A nanobody against a MoaD/ThiS family protein

The site on this MoaD/ThiS family protein posed a mixed chemical problem. Aromatic and methionine side chains on its strands lay near charged and polar groups, beside a loop of prolines and small nonpolar residues. A binder had to cover greasy surface without stranding polar groups away from water.

Target sequence: MELMLRFFANFRETVGQKTIRREYADGSTVGDVLRDLSDEHPKMELFDDDGSLREYLTVMKEGRDITYIDGLETELTDGDRVSVFPPVAGGSRSSPHATHR

Starting nanobody (VHH): QLQLVESGGGLVQAGGSMRLSCAASGSIINSDMGWHRQAPGKQRELVAAIDSKDYASDDSVKGRFTISRDNTKNTVYLQMNSLKVEDTAVYYCARFEGLGSDLDYWGQGTQVTVSS

A model of the two together, with the target as the first chain:
Amino acid sequence: MELMLRFFANFRETVGQKTIRREYADGSTVGDVLRDLSDEHPKMELFDDDGSLREYLTVMKEGRDITYIDGLETELTDGDRVSVFPPVAGGSRSSPHATHR
Amino acid sequence: QLQLVESGGGLVQAGGSMRLSCAASGSIINSDMGWHRQAPGKQRELVAAIDSKDYASDDSVKGRFTISRDNTKNTVYLQMNSLKVEDTAVYYCARFEGLGSDLDYWGQGTQVTVSS
Repeated sequence: MELMLRFFANFRETVGQKTIRREYADGSTVGDVLRDLSDEHPKMELFDDDGSLREYLTVMKEGRDITYIDGLETELTDGDRVSVFPPVAGGSRSSPHATHR
Repeated sequence: QLQLVESGGGLVQAGGSMRLSCAASGSIINSDMGWHRQAPGKQRELVAAIDSKDYASDDSVKGRFTISRDNTKNTVYLQMNSLKVEDTAVYYCARFEGLGSDLDYWGQGTQVTVSS
């Protein structure tokens, strides 16, 4: 099956493309795709050490956040669009400086 | 640092529509932008995103919301249709993190309250 992978912001910059069309075996999951991406682009930091998706990332299948489907086990079908969003740059609403290293 | 000011929220009956605006203090032409929301007791979540070439993602609410922007006005919009009580939240506009970007500040947001 063929998938369309879309990347936003610094993920687009890291991957070097906005959109990639890629072949996957029938029955592949969102997790399979994200693990491939993580192996190809470690700087995306998609997974933590226990193999779970890092917090504050958003991954969508056809515009639906996968947390409302089956998470990483969400099954994909031919022509599906998978979108990957990094965290936003955020700070305190009333405190303009959140310091961390 | 970019400042973002959300407006257009308010009280609306379920099934209604509402358009939110997000005014930026500077150019957003090269930025990927998103609308987020935070309901009481929940974490802030992405609702819709639009990239620098105006390709919008599908929204997380099954096509009920449409993101758009006007780069000449440095403004991002969220058209919300078929509103449900569960859409009640404070809505925030934000820029996605770019390479080497510093923290942006979340604005005050705009409250959307959907009554049954």

All structures and binding outcomes here were computed rather than measured. Residues are numbered sequentially along each chain, not by an antibody scheme. Every substitution was in the binder, and each variant was built on and compared with the baseline, the best design up to that point.

1. The variant p.Tyr55Thr + p.Ala56Leu + p.Ser57Tyr changed a stretch of CDR2 in which each residue had only grazed target Arg6, with Ser57 also brushing target Phe85. Against the starting design, it raised predicted affinity and became the baseline. The pose shifted: Leu56 packed against target Phe8, Met60 and Phe85, Thr55 made a backbone hydrogen bond to target Arg6, and Tyr57 made only light contact. Binder Asp54 gained a salt bridge to target Lys18, and binder Asp59 a backbone hydrogen bond to target Gly63, while some framework packing was lost. Covering the hydrophobic strand face with leucine plausibly helped, although no substitution was tested alone.

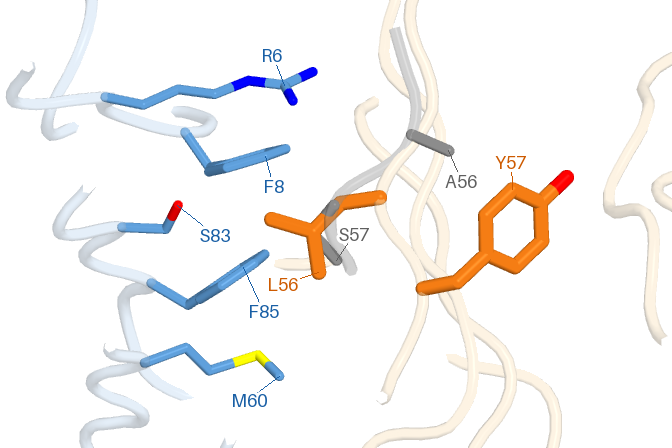
Binder p.Ala56Leu and p.Ser57Tyr, with old side chains in gray, new ones in orange and target Arg6, Phe8, Met60 and Phe85 in blue. Only one of the repeated predictions is pictured each time, with dashes for its possible hydrogen bonds; only those that persist from model to model count as bonds in the text.

2. In p.Asp54Gly + p.Leu56Val + p.Glu97Ser, the CDR2 residues replaced had paired with target Lys18 and covered the strand face, while Glu97 in CDR3 had shared a backbone hydrogen bond with target Pro87 and rested on target Ala89. Once these were in the sequence, predicted affinity was lower. Val56 kept the same partners as leucine, but Gly54 had no stable contact and Ser97 only skimmed the surface. The lost salt bridge and looser CDR3 contact may both have contributed.

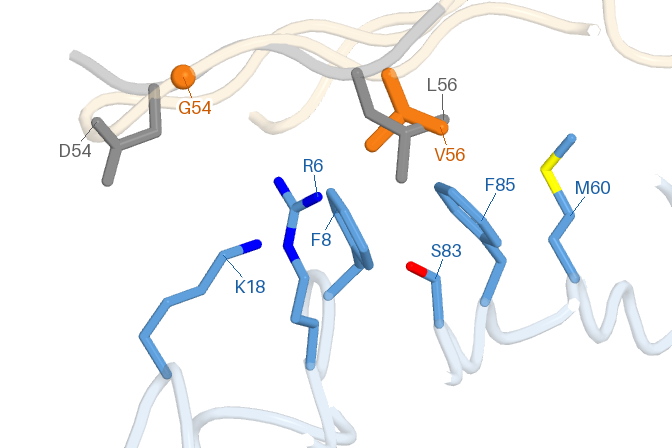
Binder p.Leu56Val and p.Asp54Gly with target Phe8, Lys18, Met60 and Phe85.

3. The substitutions p.Ala94Leu + p.Leu99Phe + p.Ser101Asp all fell in CDR3. Ala94 had packed against target Val88 and Leu99 against target Phe11 and Met44, while Ser101 had brushed target Arg54 and Pro87. Computationally, this variant bound unfavorably compared with the baseline. Leu94 still met target Val88, Phe99 lay against target Asn10, Lys43 and Glu45, and Asp101 found no lasting partner. Framework Glu45 of the binder lost its hydrogen bond to target Tyr68. An aromatic ring among polar side chains may have been a poor exchange for nonpolar packing.

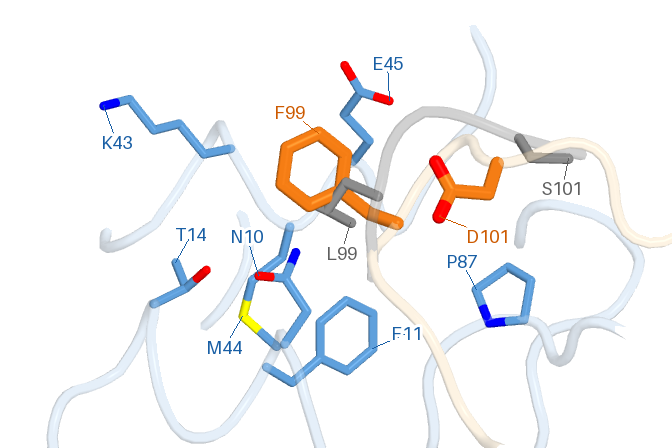
Binder p.Leu99Phe and p.Ser101Asp with target Asn10, Phe11, Lys43, Met44 and Glu45.

4. Also in CDR3, p.Phe96Leu + p.Glu97Ser + p.Leu103Asp replaced a ring lying against target Phe85 and Val88, the glutamate whose backbone bonded to target Pro87, and a leucine grazing target Tyr56, Val88 and Arg93. When they were introduced, the modelled complex was far weaker. In a shifted pose, Leu96 reached only target Phe85, Ser97 made a backbone hydrogen bond to target Asn10, and Asp103 had no stable contact. Binder Ala94 and Arg95 let go of target Val88 and Ala89, suggesting that the combination loosened the hold on that loop.

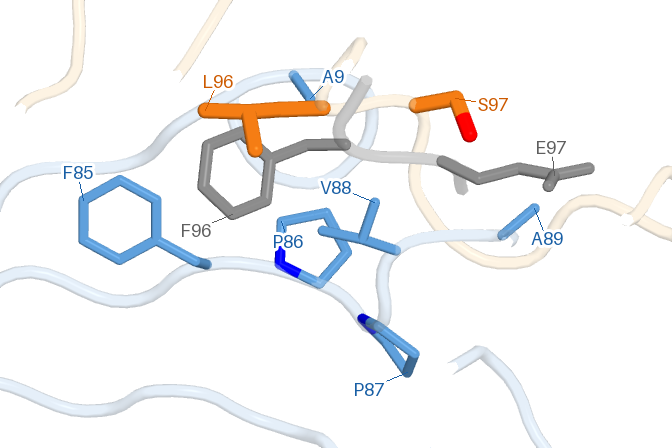
Binder p.Phe96Leu and p.Glu97Ser with target Phe85, Pro87, Val88 and Ala89.

5. The single substitution p.Asp32Asn altered a CDR1 residue that had packed against target Phe8 and Ala9, hydrogen-bonded to that alanine's backbone and formed a salt bridge with target Arg12. This variant was predicted to bind far less tightly than the baseline. It could not be placed reliably on the target. Asparagine keeps nearly the shape of aspartate but is neutral, so the charge pairing was probably what mattered.

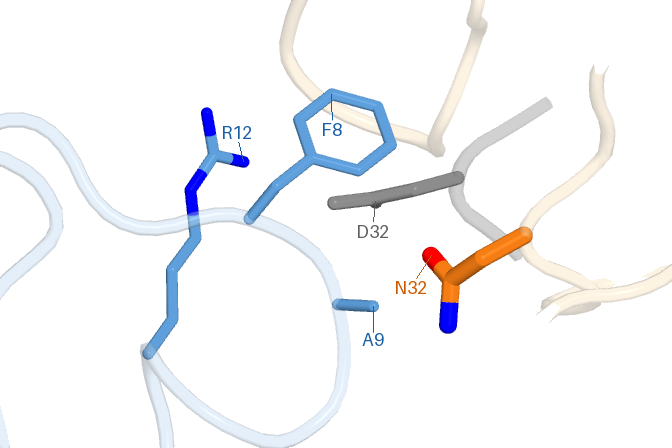
Binder p.Asp32Asn with target Phe8, Ala9 and Arg12.

6. In CDR2, p.Asp51Ile replaced a carboxylate that had formed salt bridges with target Arg6 and Lys18. Relative to the baseline, it sharply lowered predicted affinity. No dependable binding geometry emerged. A branched hydrocarbon cannot balance those positive charges, which likely accounted for some of the loss.

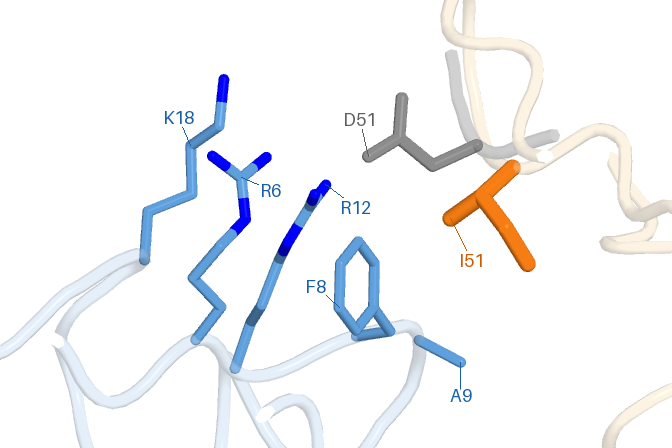
Binder p.Asp51Ile with target Arg6, Phe8, Arg12 and Lys18.

7. The CDR3 variant p.Glu97Phe + p.Leu99Val + p.Asp102Gln changed the glutamate beside target Pro87 and Ala89, the leucine on target Phe11 and Met44, and an aspartate skimming target Arg54 and Tyr56. With these in the sequence, expected affinity was about unchanged, and the baseline stayed. Phe97 kept the backbone hydrogen bond to target Pro87, whereas Val99 and Gln102 made no lasting contact. The old side chains may have contributed little, or new framework packing against target Thr58 and Tyr68 may have compensated.

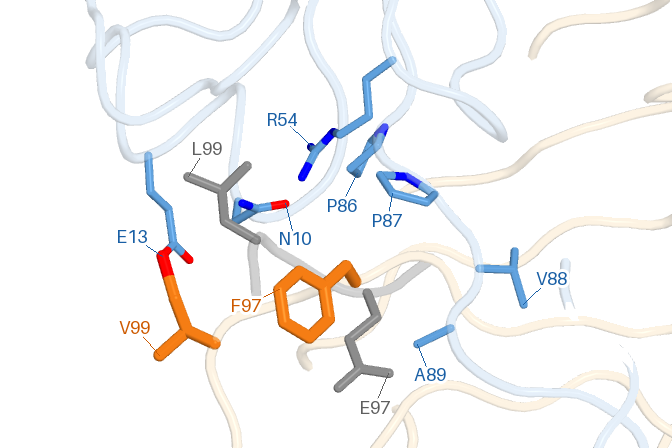
Binder p.Glu97Phe and p.Leu99Val with target Asn10, Glu13, Pro87 and Ala89.

8. The set p.Glu97Pro + p.Asp102Pro + p.Asp104Gly replaced the same Glu97 and Asp102, along with CDR3 Asp104, which had lain against target Tyr56 and Val88. Computationally, this binder bound favorably compared with the baseline and took its place. The pose shifted, and Pro97 made a backbone hydrogen bond with target Asn10 while packing against it and target Pro86 and Pro87. Pro102 had no stable contact, and Gly104 only brushed target Val88 and Ala89. Among other changes, binder Phe96 gained target Ala9 and binder Leu56 lost target Met60. Proline restricts a backbone and glycine frees it, so together they may have reshaped CDR3 to fit the target loop.

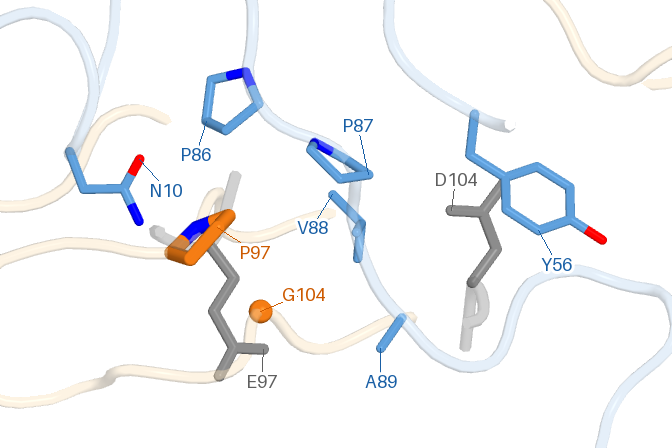
Binder p.Glu97Pro and p.Asp104Gly with target Asn10, Tyr56, Pro86, Pro87 and Val88.

9. The substitution p.Pro102Asp returned aspartate to a CDR3 position where proline had made no lasting target contact. When it was introduced, the modelled complex was tighter, and this variant became the baseline. Asp102 had no steady partner either, so direct contacts did not explain the gain. Nearby, binder Leu103 gained a backbone hydrogen bond with target Ala89 and binder Pro97 reached target Val88, although binder Asp51 lost a salt bridge to target Arg12. Removing the proline's constraint may have let the loop settle.

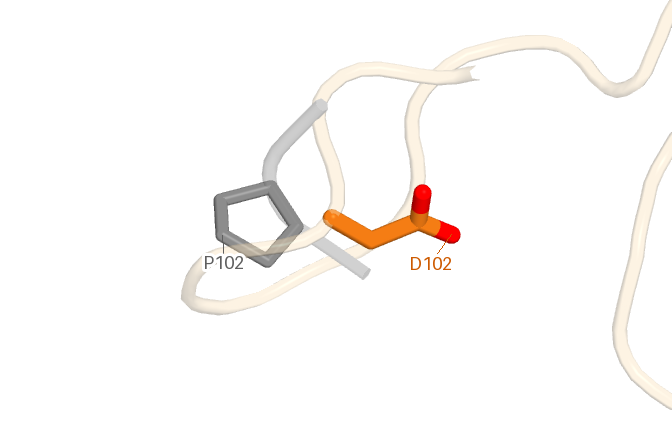
Binder p.Pro102Asp, with no target residue close enough to be drawn.

10. In p.Asp32Lys + p.Asp51Gly + p.Asp58Gly, the first two aspartates had paired with target Arg12 and Lys18, while Asp58 in CDR2 had lightly touched target Met60, Gly63 and Arg64. This variant was predicted to bind much less tightly than the baseline. It gave no trustworthy pose. Removing both charge pairs and placing lysine near an arginine probably spoiled the electrostatic match.

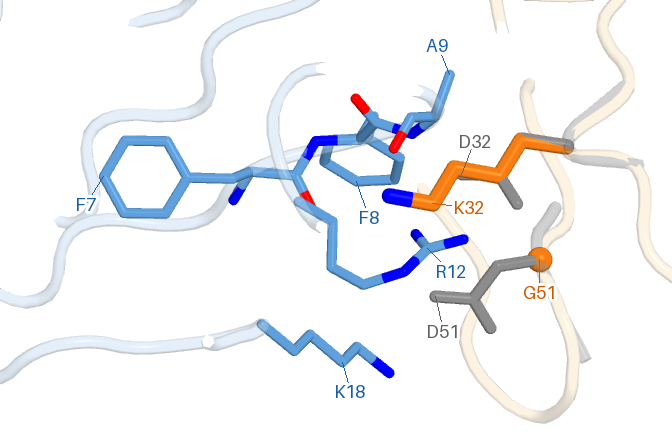
Binder p.Asp32Lys and p.Asp51Gly, laid onto the earlier design's pose, with target Phe8, Ala9, Arg12 and Lys18.

11. The variant p.Asp51Trp + p.Leu99Arg + p.Gly104Met changed the partner of target Lys18, a leucine now resting on target Glu13, and a glycine grazing target Val88. Against the baseline, it greatly lowered predicted affinity. No reliable complex was obtained, leaving no contacts to interpret. The lost salt bridge and added bulk in CDR3 were both possible causes.

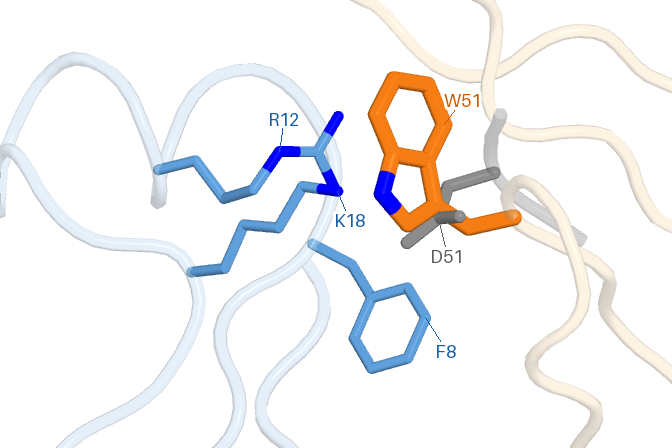
Binder p.Asp51Trp with target Phe8, Arg12 and Lys18.

12. The substitution p.Asp51Ile recurred on the newer baseline, where the aspartate had paired only with target Lys18. Once it was in the sequence, expected affinity was far lower. Ile51 packed against target Phe8, but the salt bridge was gone, binder Ala49 left target Phe85, and binder Pro97 left target Pro87 and Val88. Nonpolar contact apparently could not replace the charge pair in either background.

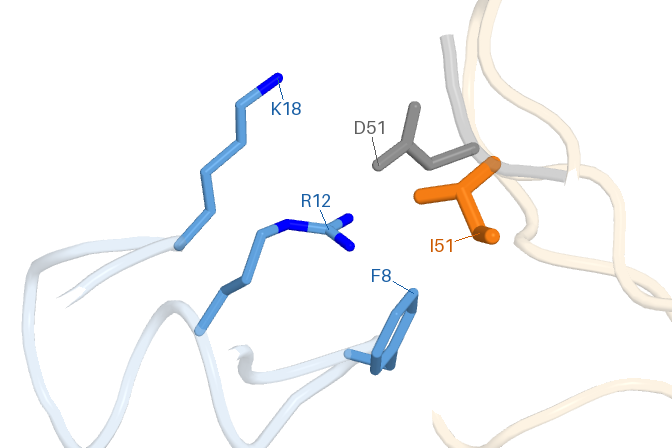
Binder p.Asp51Ile with target Phe8, Arg12 and Lys18.

13. On its own, p.Asp51Trp put a large aromatic ring in place of the same partner of target Lys18. Computationally, this binder bound unfavorably compared with the baseline, though the drop was smaller than with isoleucine. Trp51 lay against target Phe8, which binder Leu56 no longer reached. The broad ring may have partly offset the missing salt bridge, but it took over a target residue that was already engaged.

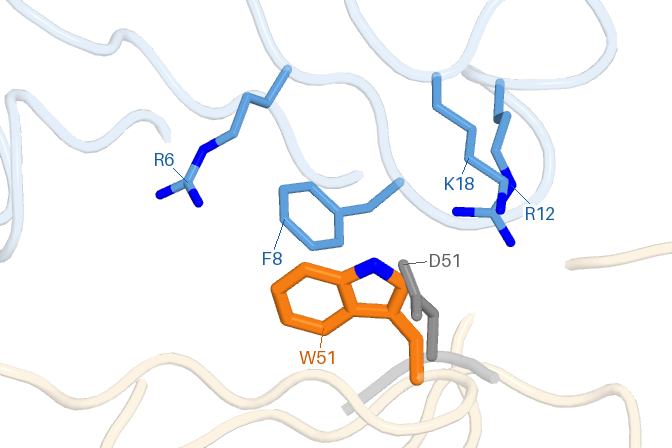
Binder p.Asp51Trp with target Arg6, Phe8, Arg12 and Lys18.

14. The set p.Asp32Ser + p.Ala49Thr + p.Gly104Asp spanned all three CDRs. Asp32 had held target Ala9 and Arg12, Ala49 had packed against target Phe85, and Gly104 had brushed target Val88. When these were introduced, the modelled complex was far weaker. Ser32 kept the contacts with target Ala9 but not the salt bridge, Thr49 stayed on target Phe85, and Asp104 engaged target Val88 and Ala89. Binder Asp51 and Asp54 paired with target Arg12, the former giving up target Lys18, and binder Leu103 lost its backbone hydrogen bond. This fitted a need for negative charge at binder position 32, without isolating it.

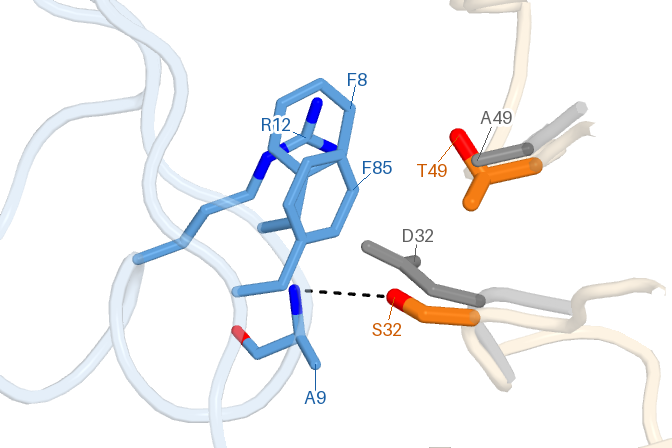
Binder p.Asp32Ser and p.Ala49Thr with target Phe8, Ala9, Arg12 and Phe85.

15. In p.Asp32Tyr + p.Gly104Tyr + p.Tyr105Glu, the CDR1 partner of target Ala9 and Arg12 changed together with two CDR3 residues that had skimmed target Val88. This variant was predicted to bind far less tightly than the baseline. Its placement on the target was unresolved. Losing the carboxylate at position 32 could have been enough, though the new rings may also have crowded the interface.

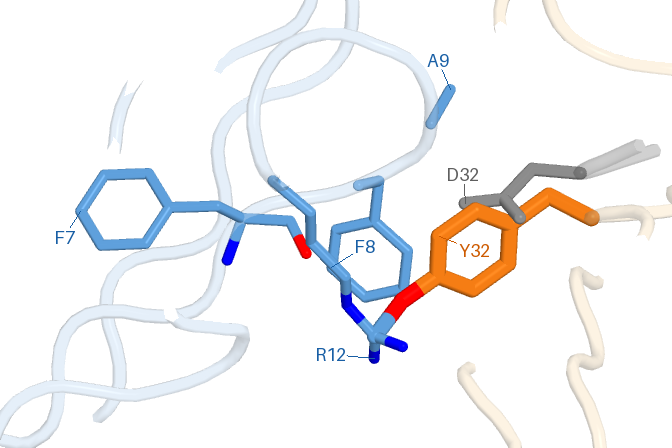
Binder p.Asp32Tyr with target Phe7, Phe8, Ala9 and Arg12.

16. At the base of CDR3, p.Ala94Phe enlarged a residue that had only lightly touched target Val88. Relative to the baseline, it sharply lowered predicted affinity. Phe94 packed against that valine, but binder Pro97 lost it, binder Leu103 lost its hydrogen bond to target Ala89, and binder Ala49 left target Phe85. The ring probably displaced its neighbors, a reading also consistent with the earlier variant carrying leucine here.

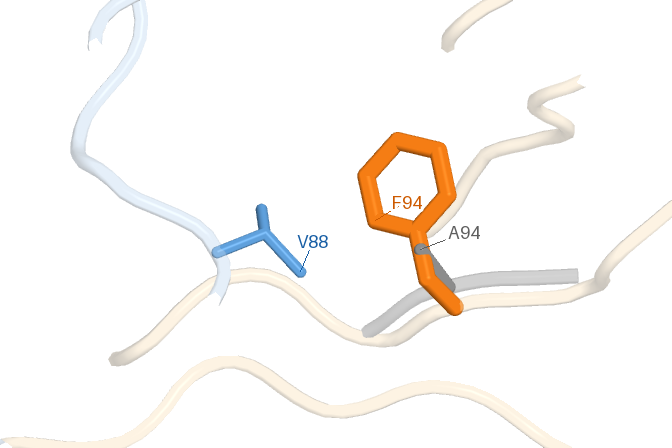
Binder p.Ala94Phe with target Val88.

The best design was variant 9, which carried p.Tyr55Thr + p.Ala56Leu + p.Ser57Tyr + p.Glu97Pro + p.Asp104Gly relative to the start. It was predicted to bind far better than the starting design, with a confidently modelled interface.

Final sequence: QLQLVESGGGLVQAGGSMRLSCAASGSIINSDMGWHRQAPGKQRELVAAIDSKDTLYDDSVKGRFTISRDNTKNTVYLQMNSLKVEDTAVYYCARFPGLGSDLGYWGQGTQVTVSS

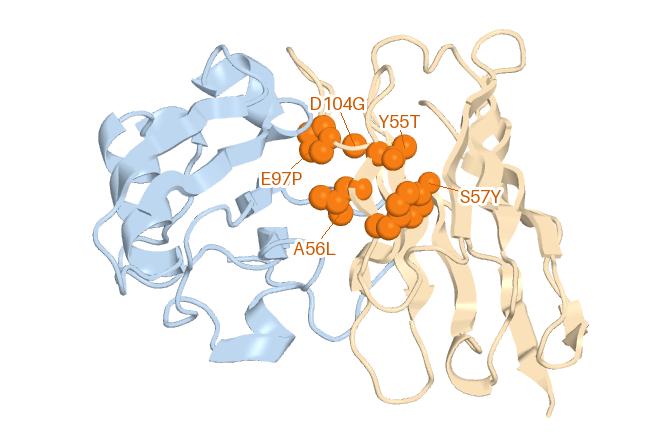
The whole final complex, with the target in pale blue, the binder in pale orange and side chains that differ from the start as orange spheres.

The predictions favored a binder that set acidic residues against the target's basic ones and nonpolar residues against its strand face. The clearest evidence was for binder Asp32, facing target Arg12 and the Ala9 backbone, and binder Asp51, which shared target Lys18 with binder Asp54. In the best design, binder Leu46, Ala49, Leu56 and Phe96 gathered around target Phe85, with Leu56 also covering target Phe8. Binder Phe96, Pro97 and Trp106 held the target loop around Val88, and backbone hydrogen bonds tied binder Asp59, Pro97 and Leu103 to target Gly63, Asn10 and Ala89. Support for binder Leu56, Phe96, Pro97 and Gly104 came only from combined substitutions and was less certain.

The predictions disfavored removing the charge at binder position 32 or 51, replacing the small Ala94 with a bulky residue, and putting proline instead of aspartate at 102. Added hydrophobic contact was not rewarded when it cost one of those salt bridges or the fit of CDR3 along the target loop.